Engineer: The target is a bacterial HicA family toxin from a type II toxin-antitoxin system: MDGTEFIWRVKRYARKTGQKCRYNPRHGKGSHGRLHLGDRLTTVPRKEIGKGLLAAMLKDLGIDKEEF

The starting design is a nanobody of 125 residues: DVQLVESGGGLVNPGGSLRLSCAASGRTISDLVNGWFRQAPGKEREFVVAITSTGFTIDAVSLEGRFTISRDNAKNTVYLQINSLRPEDTAVYYCASEDADRLVLPEEEEYYKYWGQGTLVTVSS

A model of the two together, with the target as the first chain:
Amino acid sequence: MDGTEFIWRVKRYARKTGQKCRYNPRHGKGSHGRLHLGDRLTTVPRKEIGKGLLAAMLKDLGIDKEEF
Amino acid sequence: DVQLVESGGGLVNPGGSLRLSCAASGRTISDLVNGWFRQAPGKEREFVVAITSTGFTIDAVSLEGRFTISRDNAKNTVYLQINSLRPEDTAVYYCASEDADRLVLPEEEEYYKYWGQGTLVTVSS
């Protein structure tokens, strides 16, 4: 799963759960952006997201892995 | 460079269905994010639906799931299925695309580099 797909999945989750979702890209090349879900946030890499990092990002956002 | 050509627009009755096509050339659609936008008379262009290179889709909430994007990689073509057509769906529909690794906000039209000419859908009242 890459960063764009992760952002899209979180936006879909936000719609299902009635939460606000906003993405802030960083300035400059290759920068990681920040994805906000309600009052929570996580940093999103632009490249492949491994299973360990994915689990940490979902935990940051308070997303139930089984509902993602 | 990517070239996009829309087709399938026309006059339809309310409650009907229509499928639009967007034939791509120059690049394989499996490497792209593809989206559909529309512009009704006197309004700004708005996001309809998009599909990632991996097959994930997201749609505009206001459209109530009546719009479905799909693709046929063998034909290098993206589709928009429009169901339960309403007069307010009358608009010029645009196909758009961008590199999967460059596009992050699929609902924002400024992120798409490549655009088709548009195809007109008219829903009679």
């Amino acid at each position: 799963m890459d960063g764009t797909e992760f952002i899209w999945r979180v936006k879909r989750y936000a719609r299902k759960t009635g939460q606000k979702c906003r993405y802030n890209p960083r300035h400059g090349k290759g920068s990681h952006g920040r994805l906000h879900l309600g009052d929570r946030l996580t940093t999103v890499p632009r490249k492949e997201i491994g299973k360990g990092l994915l689990a940490a990002m979902l935990k940051d956002l308070g997303i139930d892995k089984e509902e993602f | 460079d990517v070239q996009l050509v829309e087709s399938g627009g026309g006059l339809v009755n309310p409650g009907g269905s229509l499928r639009l096509s967007c034939a791509a050339s120059g690049r394989t659609i499996s490497d792209l994010v593809n989206g559909w936008f529309r512009q009704a008379p006197g309004k700004e262009r708005e996001f309809v639906v998009a599909i990632t290179s991996t097959g994930f889709t997201i749609d505009a909430v206001s459209l109530e799931g009546r719009f479905t994007i799909s693709r046929d990689n063998a034909k290098n073509t993206v589709y928009l299925q429009i169901n339960s057509l309403r007069p307010e769906d009358t608009a010029v529909y645009y196909c758009a695309s961008e590199d999967a690794d460059r596009l992050v906000l699929p609902e924002e039209e400024e992120y798409y580099k490549y655009w088709g000419q548009g195809t007109l859908v008219t829903v009679s009242s």

How does it sit on the toxin?

Analyst: It has no reliably predicted placement. All structures and binding outcomes here are computed, with no affinity measurements behind them. Numbering runs sequentially along each chain and follows no antibody scheme.

Engineer: What does E to T at position 107, in the binder's CDR3, do?

Analyst: Without a dependable pose, E107 has no contacts to assign. The variant ranks lower than the start and is dropped. Its placement is also uncertain, so the structure offers no explanation.

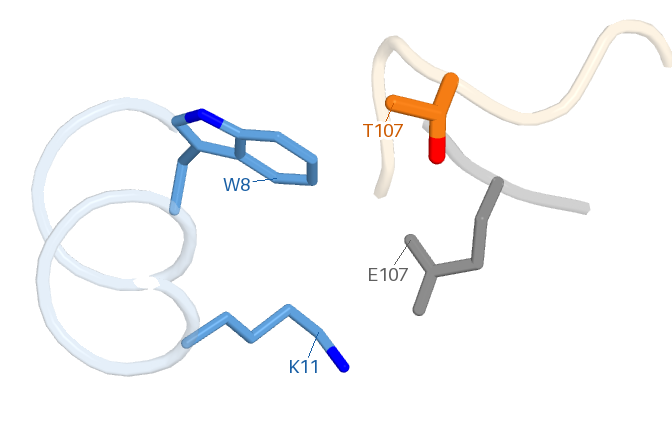
E to T at position 107 near target W8 and K11, with the old side chain gray, the new one orange and target residues blue. These views use one predicted model apiece and draw its polar contacts as dashes; the text goes by what most predictions agree on, which may be fewer bonds.

Engineer: And I to F at position 58, in CDR2?

Analyst: The partners of I58 are likewise unknown. Predicted affinity rises sharply, and this variant becomes the current lead. It has a defined pose, with F58 against the target's helical residues W8, K11, R12 and R15. A broad aromatic ring probably suits both the tryptophan and the long carbon stems of the basic side chains.

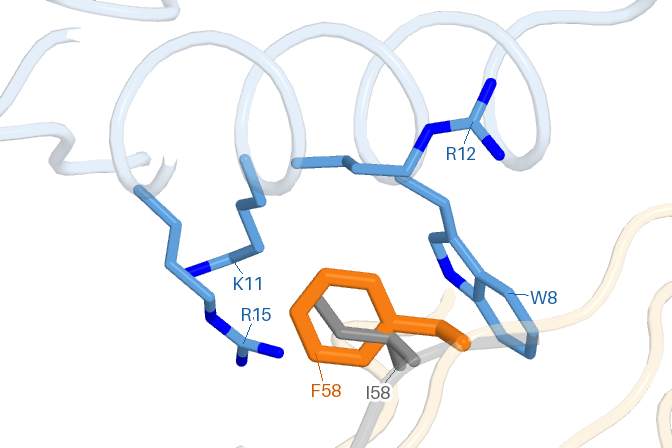
I to F at position 58, with target W8, K11, R12 and R15.

Engineer: What about its neighbor, D to L at position 59?

Analyst: D59 forms a salt bridge and a backbone hydrogen bond with target R15. The predicted effect is negative, so aspartate stays. Leucine keeps the backbone bond but has no charge to pair with the arginine, which likely accounts for the loss.

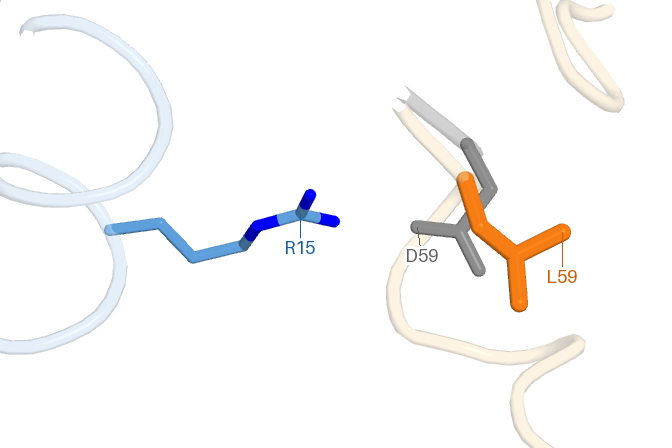
D to L at position 59, with target R15.

Engineer: How does L to I at position 103, in CDR3, fare?

Analyst: L103 rests against target G3, I7, Y23, G30 and R46. The mutation gives a predicted gain and joins F58 in the current lead. Isoleucine touches the same residues except G30, so added contacts don't explain it. Branching closer to the backbone may fit this site better or steady the loop.

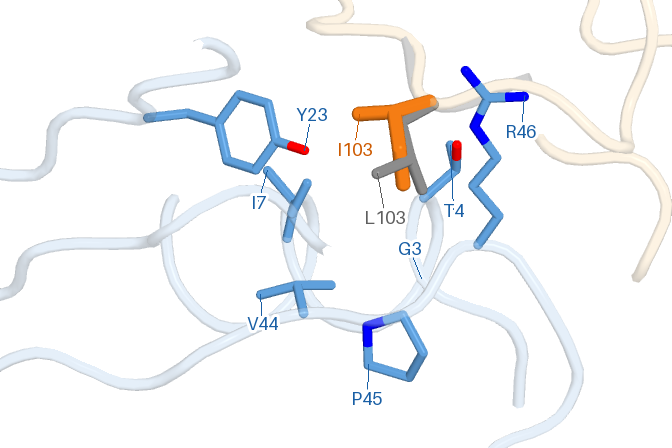
L to I at position 103, with target G3, T4, I7, Y23, V44, P45 and R46.

Engineer: What happens with K to D at position 113, also in CDR3?

Analyst: K113 makes no consistent contact with the toxin. Predicted affinity increases, and the mutation is carried forward. D113 has no regular partner either, so any effect is presumably indirect. A more negative binder might suit this lysine- and arginine-rich surface, or the loop's shape might shift.

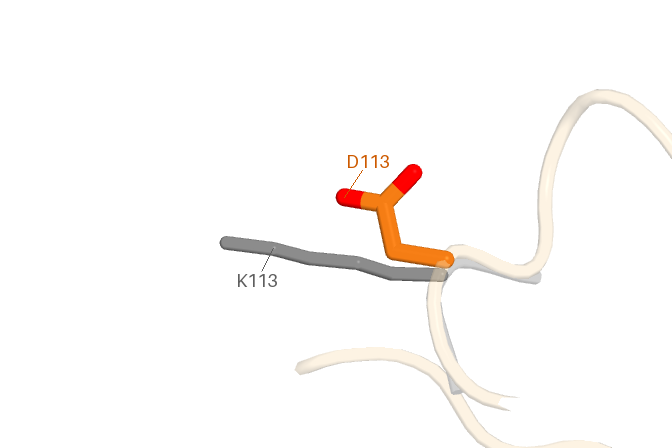
K to D at position 113, with no target residue near enough to draw.

Engineer: And E to Y at position 110?

Analyst: This CDR3 glutamate lies against K29, in a target loop. The ranking is essentially unchanged, and E110 is retained. Tyrosine also leans on K29 and adds a backbone hydrogen bond to it, which may simply offset giving up a negative charge near a lysine.

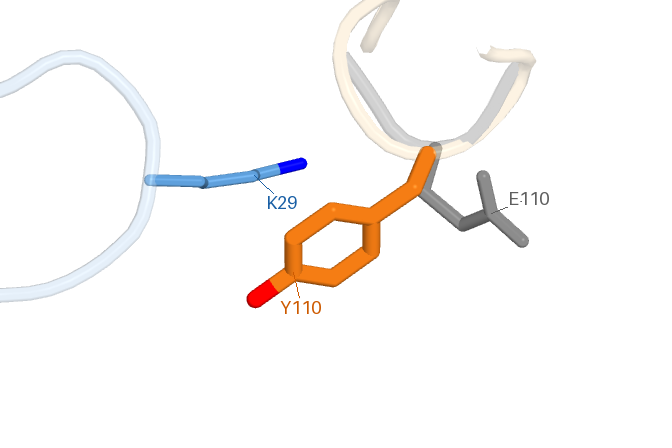
E to Y at position 110, with target K29.

Engineer: What comes of P to N at position 106?

Analyst: P106, in CDR3, sits against target W8 and K11. There is a large predicted loss, so proline remains. Asparagine still touches W8 and hydrogen-bonds to K11, but that apparently cannot replace proline's nonpolar ring and its restraint on the backbone.

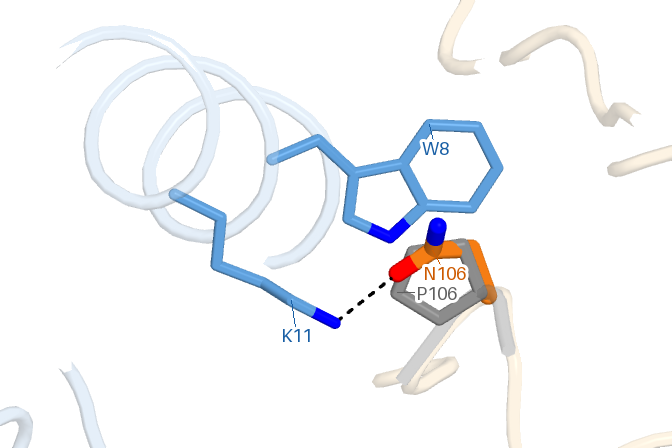
P to N at position 106, with target W8 and K11.

Engineer: What about D to S at position 31, in CDR1?

Analyst: The binder's D31 has no lasting target contact. The variant ranks about level with the current lead and is not adopted. Serine finds no partner either, consistent with a position outside the interface. It also shows that not every negative charge matters to the prediction.

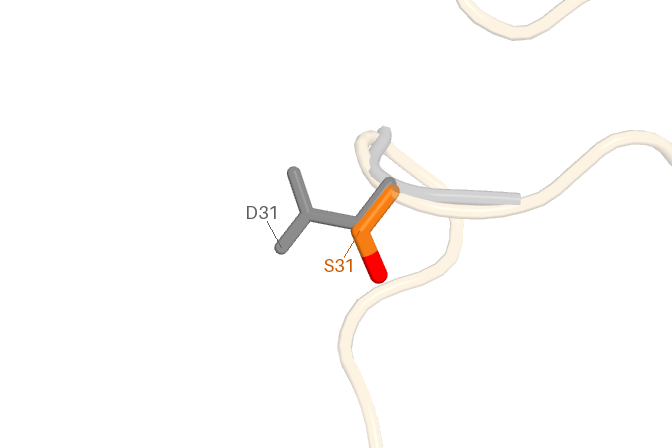
D to S at binder position 31, with no target residue near enough to draw.

Engineer: Back at position 103, what does I to H do?

Analyst: In the current lead, I103 touches target G3, I7, Y23, G30, S31 and R46, and its backbone hydrogen-bonds to that of G30. Predicted affinity falls steeply, and isoleucine is kept.

Histidine still meets G3, I7, Y23 and R46, reaches H32 and V44, and hydrogen-bonds to Y23 and the backbones of S31 and P45. Binder D101 also gains a backbone bond to R46. The link to G30 disappears, however. The new bonds probably fail to repay that loss and the cost of burying a polar ring.

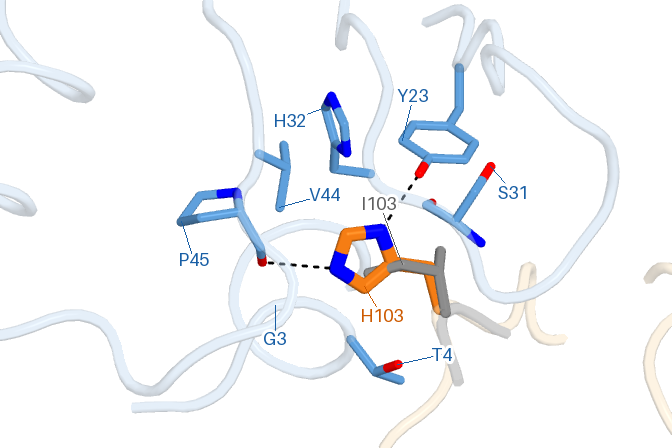
I to H at position 103, with target G3, T4, Y23, S31, H32, V44 and P45.

Engineer: How about Y to D at position 111?

Analyst: Y111, in CDR3, lies along target K29. This variant ranks far lower and is discarded. It has no trustworthy pose. Although aspartate could in principle pair with lysine, the tyrosine's broad surface seems to matter more, whether for covering K29 or for supporting the loop.

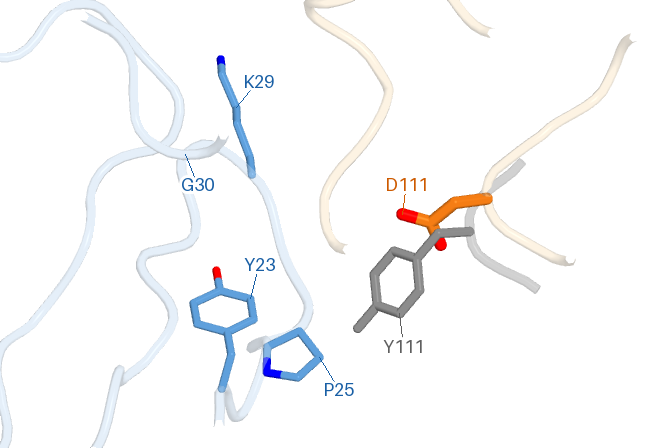
Y to D at position 111, with target Y23, P25, K29 and G30.

Engineer: And A to V at position 50, in CDR2?

Analyst: A50 touches target W8. The predicted effect is strongly negative, so the current lead stands. With valine, the complex can no longer be placed with confidence. Two extra methyl groups may crowd the space that the tryptophan occupies.

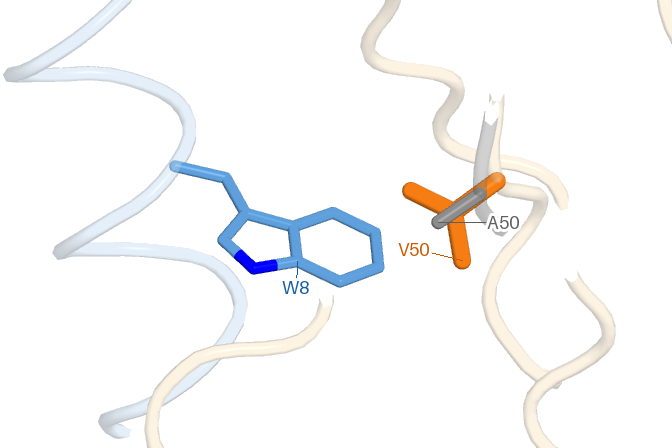
A to V at position 50, with target W8.

Engineer: What does F to Q at position 58 give?

Analyst: F58 spans target W8, K11, R12 and R15. Predicted affinity decreases greatly, and phenylalanine stays. Glutamine holds on to W8 alone. Elsewhere, binder I103 loses touch with target S31, while binder D101 gains a backbone bond to R46. Since isoleucine also does much worse at position 58, the flat ring probably matters beyond simple hydrophobicity.

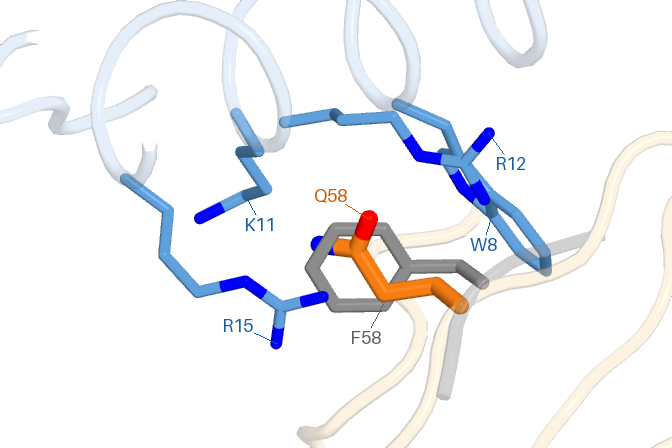
F to Q at position 58, with target W8, K11, R12 and R15.

Engineer: What about R to H at position 102, in CDR3?

Analyst: R102 makes a backbone hydrogen bond to target T4, bonds to the backbone of K29 and touches G30. The predicted effect is roughly neutral, and arginine is retained. Histidine preserves the T4 and G30 contacts without the K29 bond, which suggests that bond contributes little.

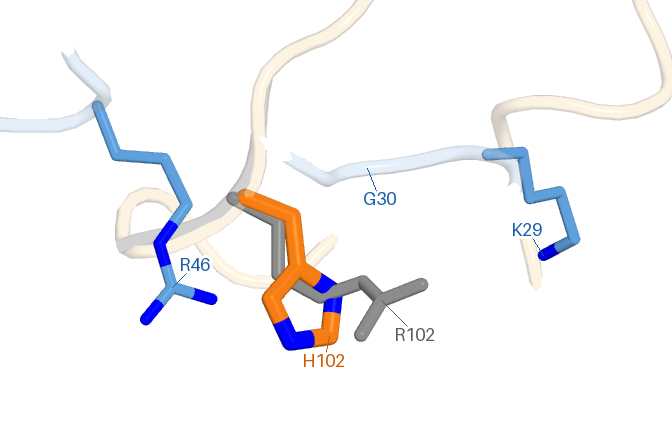
R to H at position 102, with target K29, G30 and R46.

Engineer: And L to V at position 105?

Analyst: This CDR3 leucine nestles against target I7 and Y23. Predicted affinity holds about steady, so the current lead is unchanged. Valine reaches only Y23. Binder I103 loses contact with G3 and S31, while binder T57 gains a backbone hydrogen bond to R12. These small shifts may balance out.

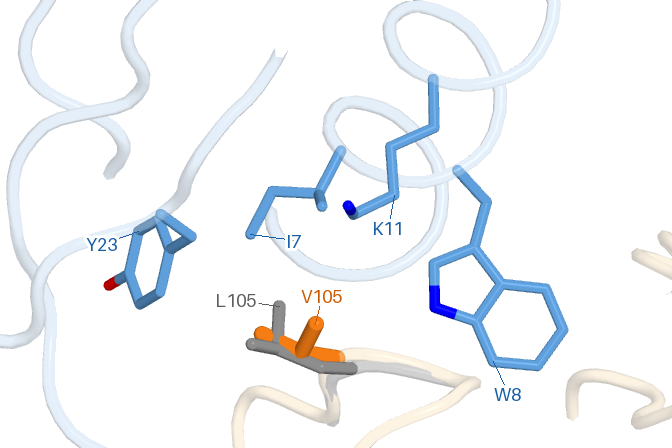
L to V at position 105, with target I7, W8, K11 and Y23.

Engineer: How does V to F at position 104 turn out?

Analyst: V104, in CDR3, makes backbone hydrogen bonds to target T4 and W8. The result is a heavy predicted loss, and valine is kept. No dependable pose emerges for the variant. Those bonds require the loop to lie close to the helix, and a bulky ring could prevent that.

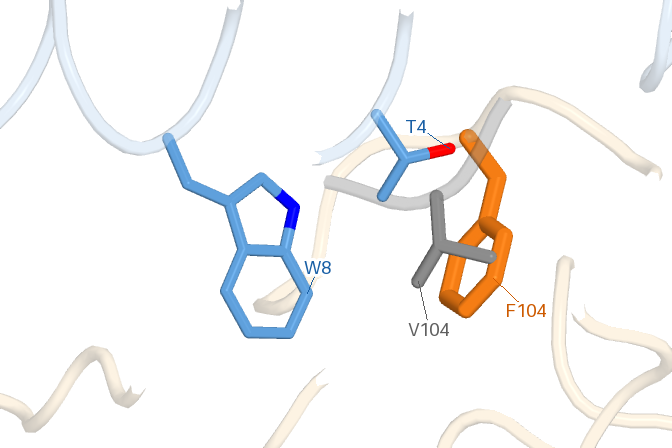
V to F at position 104, with target T4 and W8.

Engineer: At position 50 again, what about A to F?

Analyst: Alanine's methyl group meets target W8 there. The variant ranks far below the current lead and is set aside. As with valine, its placement is uncertain. Both larger hydrophobic residues fare badly, which points to a lack of room.

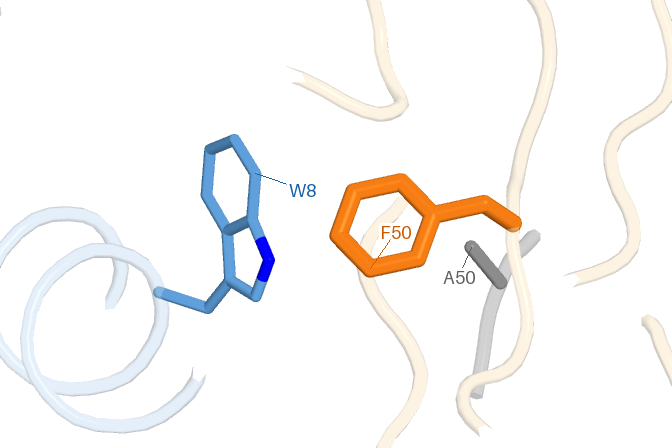
A to F at position 50, with target W8.

Engineer: What happens with F to R at position 56, in CDR2?

Analyst: F56 covers target E5, W8, R9 and R12. Predicted affinity falls by a wide margin, so F56 remains. The variant has no reliable pose. Arginine might pair with E5, but it removes an aromatic face and would bring positive charge near R9 and R12, plausibly the greater effects.

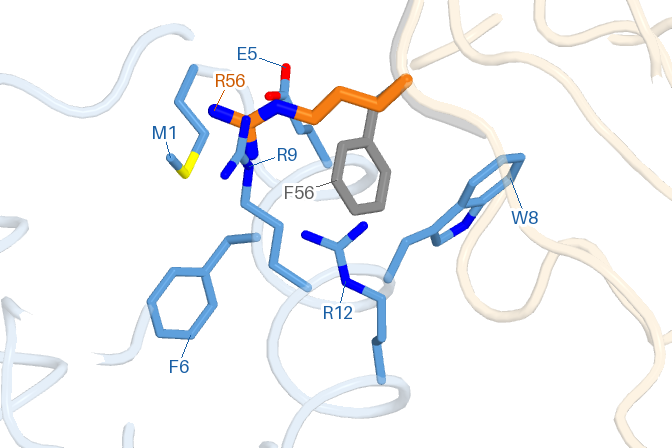
F to R at position 56, overlaid on the earlier design's pose, with target M1, E5, F6, W8, R9 and R12.

Engineer: And I to L at position 103?

Analyst: That restores the starting residue where I103 contacts target G3, I7, Y23, G30, S31 and R46, with its backbone bond to G30. The predicted effect is strongly negative, and isoleucine stays.

Leucine touches G3, T4, Y23 and R46 but loses I7, G30 and S31, and binder R102 also loses G30. The gap is wider than in the earlier comparison, which lacks D113, and the contacts differ too. Both comparisons favor isoleucine, suggesting that shape matters here even between isomers.

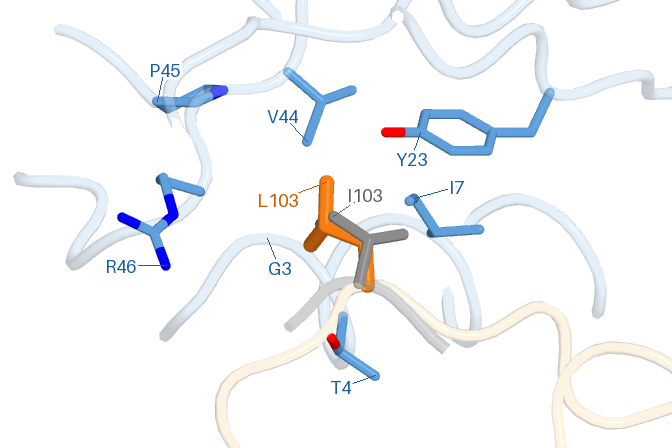
I to L at position 103, with target G3, T4, I7, Y23, V44, P45 and R46.

Engineer: Which design ranks best overall?

Analyst: It carries I to F at position 58, L to I at position 103 and K to D at position 113. It ranks far above the start, with a confidently predicted interface. Its sequence is: DVQLVESGGGLVNPGGSLRLSCAASGRTISDLVNGWFRQAPGKEREFVVAITSTGFTFDAVSLEGRFTISRDNAKNTVYLQINSLRPEDTAVYYCASEDADRIVLPEEEEYYDYWGQGTLVTVSS

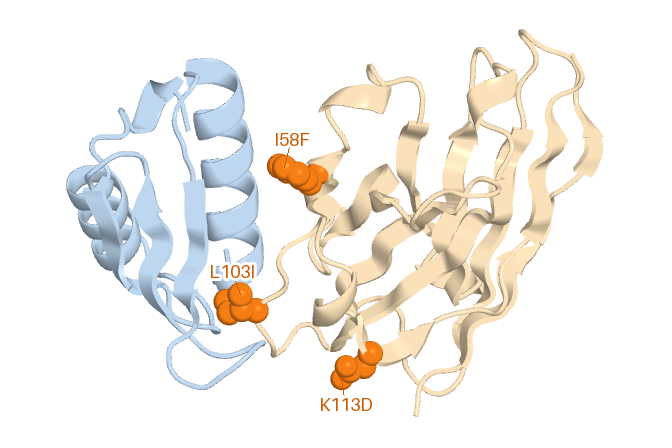
The whole final complex, with the target pale blue, the binder pale orange and side chains that differ from the start as orange spheres.

Engineer: What does this target want from a binder?

Analyst: The predictions favor a close fit around the helix bearing target W8, which binder V33, A50, T52, F56, F58, V104 and P106 all contact. In CDR2, they favor aromatic rings at 56 and 58, a small alanine at 50 and an acid at 59 facing R15. Binder T54 also hydrogen-bonds to target E5, though its contribution is untested.

In CDR3, they favor isoleucine at 103 between the helix, Y23 and the G30 loop, compact valine at 104, proline at 106 and tyrosine at 111 against K29. Glutamate at 107 forms a salt bridge with target K11 in the final model, and aspartate is preferred to lysine at 113 without a steady contact. Binder positions 31, 102, 105 and 110 tolerate the one substitution tried at each.

The predictions argue against added bulk at 50 or 104, removing the acid at 59, leucine at 103, and polar or charged replacements at 56, 58, 103, 106 or 111, even where they add hydrogen bonds.